Engineer: The target is the acyl-CoA thioesterase YciA: MAGIDRQITLRFLSEPADVNFGGKVHGGAVMKWIDLAAYACAAGWSGKYCITAYAGGIRFVQPILVGNIVEVSAKVIYTGKTSMHIGIDVRAGDPKVSERHLTTHCIVIMVAVDEQGQPTPVPEWVPQTENDIHLRDSALRLMEMRKKIGAEMEAHVQK

The starting minibinder is: MREKALKYLMKILFGSELYEKYRKYFKSEIEYRGFLYFVADDFLDILTDEEIERIAKGDDEEVDKEALRRFEVYFPFIFPGFLLLH

Modelled complex:
Amino acid sequence: MAGIDRQITLRFLSEPADVNFGGKVHGGAVMKWIDLAAYACAAGWSGKYCITAYAGGIRFVQPILVGNIVEVSAKVIYTGKTSMHIGIDVRAGDPKVSERHLTTHCIVIMVAVDEQGQPTPVPEWVPQTENDIHLRDSALRLMEMRKKIGAEMEAHVQK
Amino acid sequence: MREKALKYLMKILFGSELYEKYRKYFKSEIEYRGFLYFVADDFLDILTDEEIERIAKGDDEEVDKEALRRFEVYFPFIFPGFLLLH
Repeated sequence: MAGIDRQITLRFLSEPADVNFGGKVHGGAVMKWIDLAAYACAAGWSGKYCITAYAGGIRFVQPILVGNIVEVSAKVIYTGKTSMHIGIDVRAGDPKVSERHLTTHCIVIMVAVDEQGQPTPVPEWVPQTENDIHLRDSALRLMEMRKKIGAEMEAHVQK
Repeated sequence: MREKALKYLMKILFGSELYEKYRKYFKSEIEYRGFLYFVADDFLDILTDEEIERIAKGDDEEVDKEALRRFEVYFPFIFPGFLLLH
């Protein structure tokens, strides 16, 4: 139901098709998983079709090995009128043990749209905990940094 | 006034050569238009209130041309898949 389920986690085994020559999962595969999780989270929150508008703040902390259990946690950490900032944590580990290590973190901006591609309103997410506020603040800071980079590059380019 | 500026900017974008230039990098019209709305809204945040107001009036062809020129400069730096232009 829209505006209720803030988070979703995808779980699966990494496969040989996902890896580079060194037996480590290719960054492109990780980005595909992130996009899928962000979509599932945003679609569940908004109850609407969503498009990916931005992915940033990407940190590749540790590699993922073939045969690892991969957990992609996606949760709403900020809502605009029609946009949802989705915090993504990718964790992985040997299926034979319980430990899961953070391997990748990023923030994805999803926008709810109608059948004509027009942005449509989403339910407001209200932070409940101090950690929620920290996550929201991180999303807002990334958004401001992105805008500053864009403005600087626009001003720099020959007119 | 900002909302009016956004609607007008999208109108001139949809009729521009810029619209056709980047369409091929998106799987669908819905995805492309949603992204364009996002970037246009983001672009308005780097403009002054006066610049936004001039765009919203929609009565000056030179304002339109300048807005489109600046938007085209801004667009690639926001596009997270800029590398997807290949």

Analyst: However plausible they look, all the structures and binding effects here are computed rather than measured.

Engineer: In the binder's third helix, F35 rests on the target's A53, and D45 forms a salt bridge with the target's K147. Is F35->Q/D45->E expected to increase affinity?

Analyst: No, a decrease is expected, and the binder has no reliable placement. Glutamine may be too polar for the surface at A53, while glutamate keeps the charge but changes its reach. Either could be responsible.

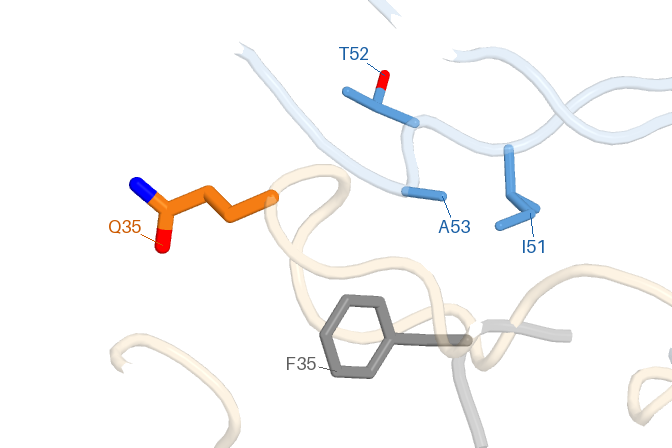
F35->Q, overlaid on the earlier pose near I51, T52 and A53, with the old side chain gray, the new one orange and target residues blue. Only one of the repeated predictions is pictured each time, with dashes for its possible hydrogen bonds; the text counts only contacts that most of the models share.

Engineer: The binder's I30, also in helix three, touches the target's Y49, E115 and G117, while Y74 in helix five lies against the target's G150. Sort I30->T/Y74->P by predicted binding: stronger, weaker or unchanged.

Analyst: Weaker, with an uncertain pose. Threonine makes a hydrophobic contact more polar, and proline removes a ring and may kink helix five. Their effects can't be separated.

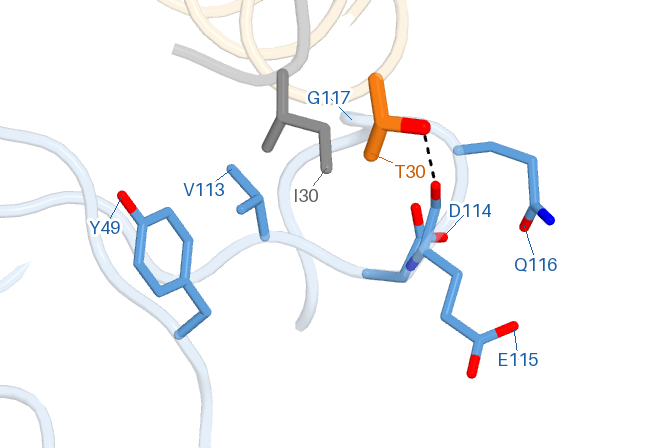
I30->T beside the target's Y49, E115 and G117.

Engineer: The binder's G34 makes a backbone hydrogen bond with the target's G117. Would G34->A/Y74->F, which also alters the ring over G150, be predicted to mature affinity?

Analyst: No, predicted affinity erodes, and no dependable pose emerges. Even a methyl group might crowd such a close backbone approach, though losing the tyrosine hydroxyl could also matter.

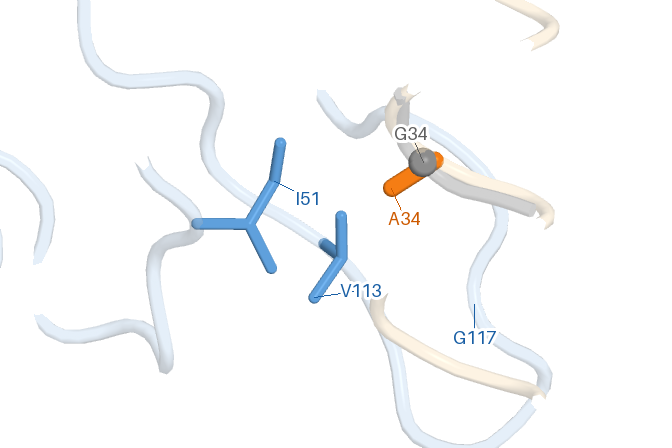
G34->A near the target's I51, V113 and G117.

Engineer: The binder's V73, in helix five, touches the target's E154 and V157, and D45 pairs with K147. Does D45->W/V73->H disrupt the modelled association?

Analyst: Yes, it is disrupted, leaving the contacts uncertain. Tryptophan cannot form the salt bridge, and histidine is bulkier and more polar than valine, so both are suspects.

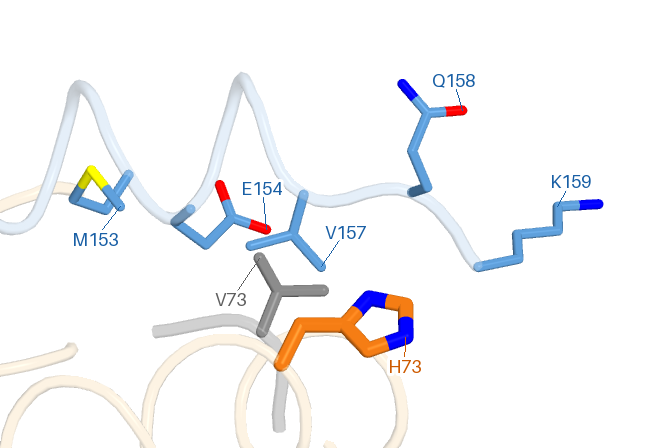
V73->H near the target's M153, E154 and V157.

Engineer: Take I30->P/R70->L. The binder's I30 sits by Y49, and its R70 forms a salt bridge with the target's E154. Is this a stronger or a weaker candidate?

Analyst: Weaker, the predictions suggest, and the binder finds no settled position. Proline may distort helix three, and leucine gives up the charge pairing.

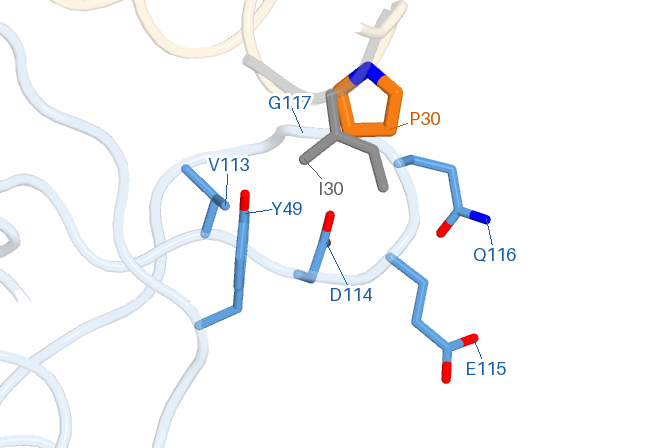
I30->P, overlaid on the earlier pose, near the target's Y49, E115 and G117.

Engineer: The binder's F38, in helix three, covers A53, I109 and V111 on the target's strands. Is F38->H an improvement over the incumbent, still our starting design?

Analyst: No, it is a predicted step backward, with no trustworthy pose. This replacement comes alone, so the lesson is clearer: that hydrophobic patch probably suits a nonpolar ring better than a smaller, polar one.

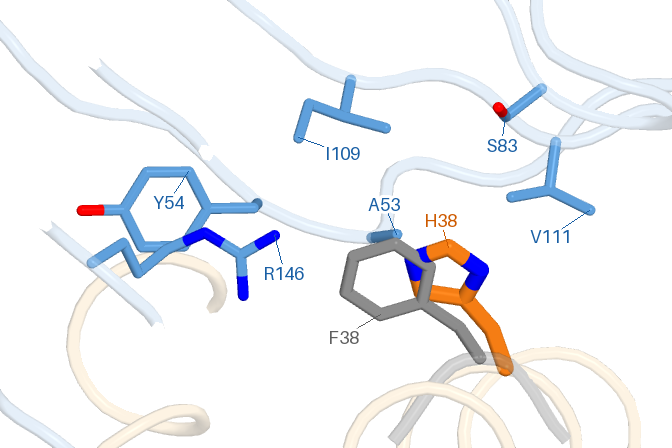
F38->H beside the target's A53, I109 and V111.

Engineer: Is D45->I, at the binder's salt bridge to the target's K147, expected to increase affinity?

Analyst: No, a decrease is expected, and placement is again doubtful. Losing the charge is a likely cause. The design containing glutamate here also fell back, so length may matter too, although that one had another replacement.

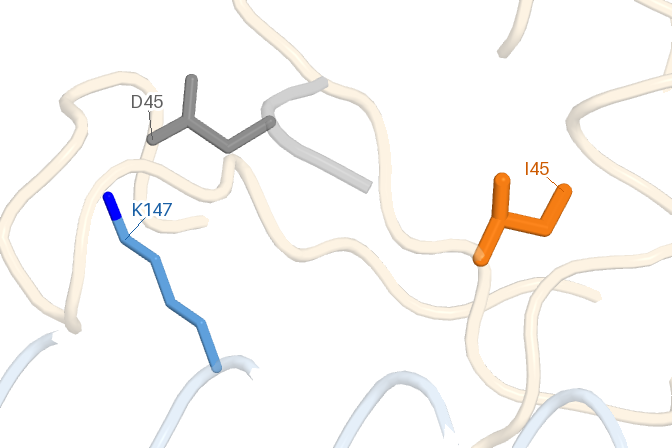
D45->I, overlaid on the earlier pose, beside the target's K147.

Engineer: In binder helix five, V73 meets the target's E154 and V157, and I78 meets its R146. Which bin does V73->A/I78->F fall in: stronger, weaker or unchanged?

Analyst: Essentially no predicted change, so the incumbent stays. Alanine keeps valine's partners, while phenylalanine touches the target's Y54 as well as R146. The binder's H86 also reaches the target's Y39. The added contacts bring no net benefit.

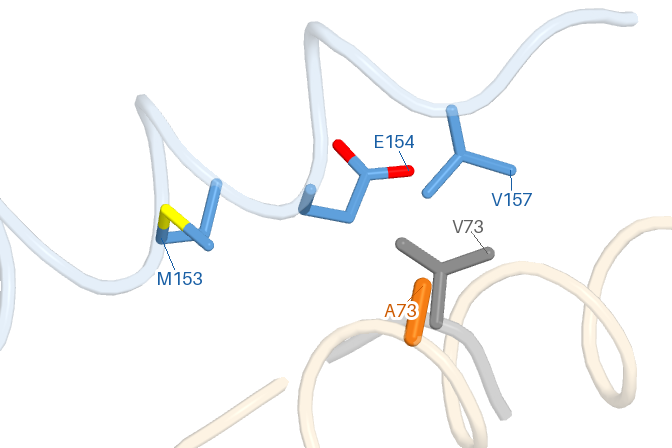
V73->A beside the target's M153, E154 and V157.

Engineer: The binder's L6, in helix one, has no consistent contact with the target, and F77, in helix five, leans on the target's M153. Would L6->Y/F77->H count as affinity-maturing?

Analyst: Yes, predicted affinity matures, and both replacements enter the incumbent. Y6 stays off the interface, while H77 lies against the target's G150. The binder's Y37 gains contact with the target's G117, and its F82 with the target's M31 and D35. A smaller, polar ring may sit better on this target helix, but an indirect contribution from Y6 remains possible.

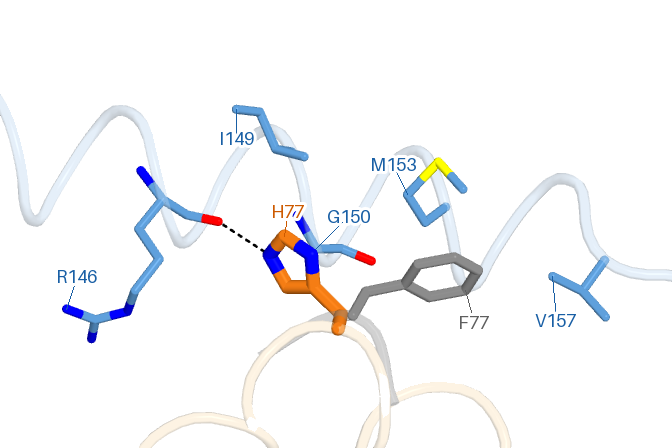
F77->H near the target's R146, I149, G150 and M153.

Engineer: The binder's E31, in helix three, now hydrogen bonds to the target's Y49 and touches its I51. Does E31->K disrupt association?

Analyst: No, modelled association is about the same, and we keep glutamate. Lysine loses the hydrogen bond but still touches I51, while the binder's R70 gains the target's Q158. Charge seems unimportant here, perhaps because either side chain can lay its carbon stem on I51.

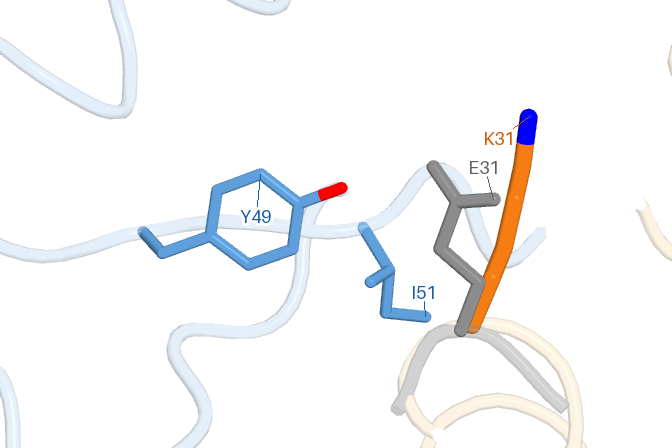
E31->K beside the target's Y49 and I51.

Engineer: The binder's P76 sits in helix five without any persistent target contact. Would P76->K be a stronger or a weaker candidate?

Analyst: Far stronger in the predictions, and it becomes the incumbent. K76 makes no lasting contact either, but further along, the binder's G81 gains a backbone hydrogen bond with the target's A55, and L85 settles against the target's T52 and A55. The bond from E31 to Y49 is lost, as are F82's contacts with M31 and D35. Proline lacks the amide hydrogen a helix needs, so replacing it probably lets this segment rearrange against the target's strand.

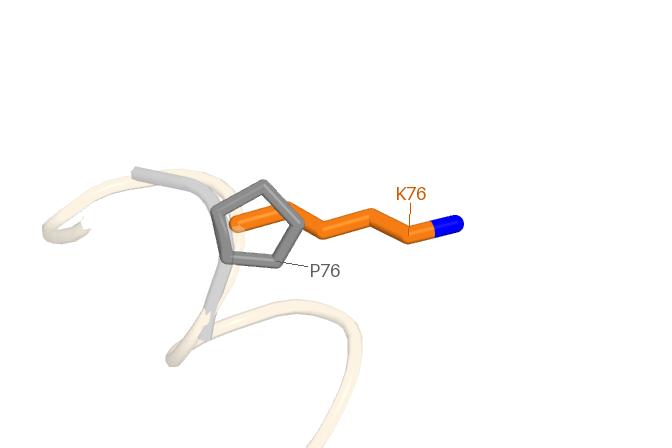
P76->K, with no target residue near enough to be drawn.

Engineer: The binder's R70 pairs with the target's E154, and I78 now touches both Y54 and R146 on the target. Does R70->K/I78->F improve on the incumbent?

Analyst: No, it is computed to be a step backward. K70 touches E154 without the salt bridge, and F78 keeps isoleucine's partners. The binder loses F38's contact with Y54, plus the hydrogen bonds from H77 to the target's G150 backbone and from G81 to A55. The missing salt bridge, the larger ring or both could explain it.

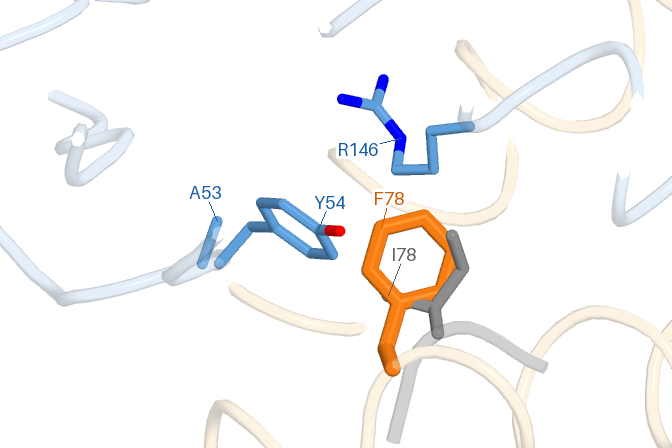
I78->F near the target's A53, Y54 and R146.

Engineer: Is R33->K/I78->F expected to increase affinity? The binder's R33, in helix three, rests on the target's G117, and I78 again starts against Y54 and R146.

Analyst: No, a decrease is expected. K33 only grazes the target's Q116 and G117, and the binder's I46 leaves K147. F78 keeps its partners, but the F38 contact with Y54 and the H77 bond to G150 vanish again. That repetition suggests the ring, tolerated earlier alongside A73, crowds the present arrangement, though it is never tested alone.

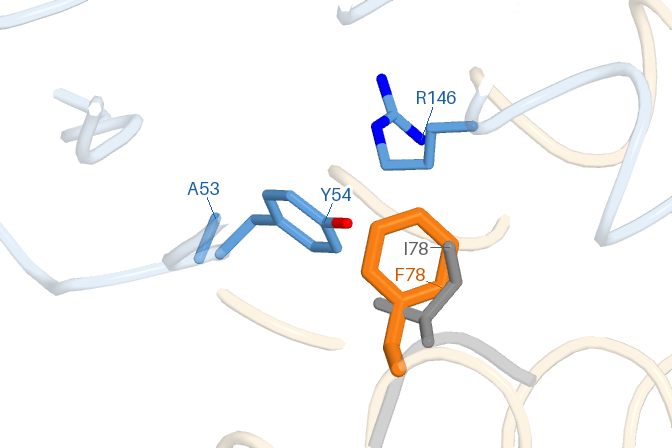
I78->F beside the target's A53, Y54 and R146.

Engineer: Late in binder helix five, F82 brushes the target's T52, A53 and Y54, and L84 skims its M31, A55 and I58. Sort F82->L/L84->M into stronger, weaker or unchanged.

Analyst: No real change is predicted, so neither is kept. L82 sits more firmly on T52 and M84 on I58, but the backbone bond between G81 and A55 disappears. The gains and the loss may cancel.

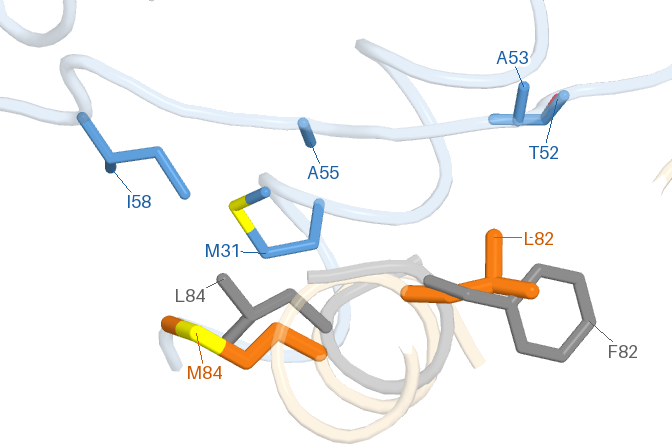
F82->L/L84->M among the target's M31, T52, A53, A55 and I58.

Engineer: The binder's I30 touches the target's Y49, E115 and G117, and its Y37 lies along the target's loop at G117, Q118 and P119. Would I30->M/Y37->K mature affinity?

Analyst: No, predicted affinity erodes sharply. M30 drops E115, and K37 drops G117, though it hydrogen bonds to Q118 and still touches P119. Gains elsewhere, including the bond from E31 to Y49, come with the loss of the backbone bonds at binder G34 and G81 and of F38's contact with Y54. Flexible side chains may brace this loop less well than a branched residue and a flat ring.

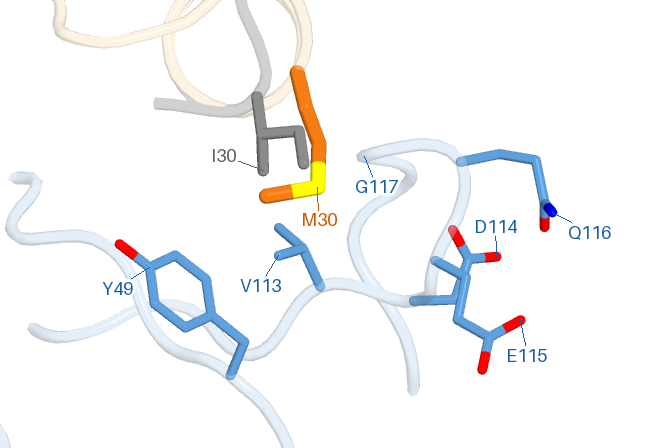
I30->M near the target's Y49, E115 and G117.

Engineer: The binder's D42, in helix three, forms salt bridges with the target's R146 and K147, and I30 has the same partners as before. Does I30->V/D42->E disrupt association?

Analyst: No, association is predicted to be promoted, and both are kept. V30 holds Y49 and G117 but releases E115. E42 keeps the salt bridge to R146 and simply rests against K147. These contacts don't explain the gain, and neither replacement can take sole credit.

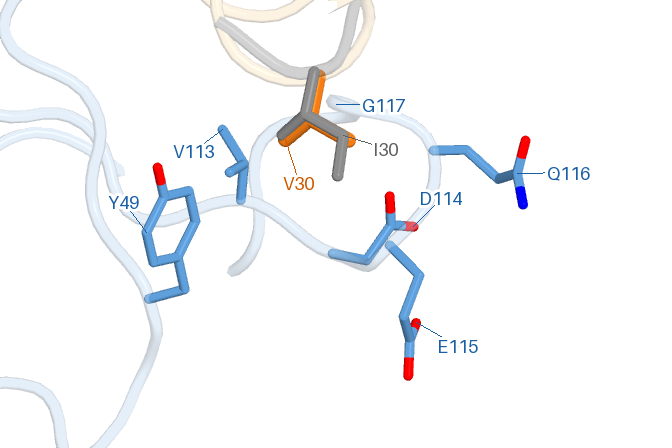
I30->V near the target's Y49, E115 and G117.

Engineer: Which design is best overall?

Analyst: That one, carrying L6->Y/I30->V/D42->E/P76->K/F77->H. It is predicted to bind far better than the start, with a confidently modelled interface: MREKAYKYLMKILFGSELYEKYRKYFKSEVEYRGFLYFVADEFLDILTDEEIERIAKGDDEEVDKEALRRFEVYFKHIFPGFLLLH

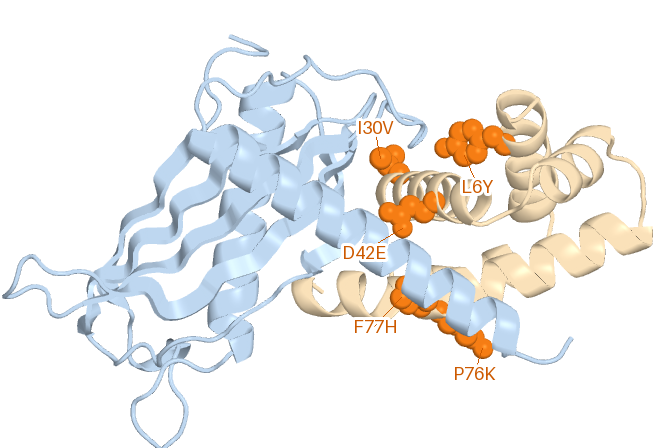
The whole final complex, with the target pale blue, the binder pale orange and side chains that differ from the start as orange spheres.

Engineer: What does this target want from a binder?

Analyst: In binder helix three, the predictions favor a nonpolar ring at 38 over the target's A53, I109 and V111, and acidic residues at 42 and 45 facing its R146 and K147. On evidence from paired replacements, they also favor a branched hydrophobic residue at 30, glycine at 34 and aromatics at 35 and 37. Position 31 tolerates either charge.

In helix five, the favored design has arginine at 70 against the target's E154, a small nonpolar residue at 73, tyrosine at 74 and isoleucine at 78. Its H77 hydrogen bonds to the target's backbone at R146 and G150, while G81 and L85 engage the strand around A55.

The predictions argue against histidine at 38, hydrophobic residues at 45 and, less surely, extra bulk at 78. Above all they disfavor proline at 76, a position that appears to shape the interface without touching the target.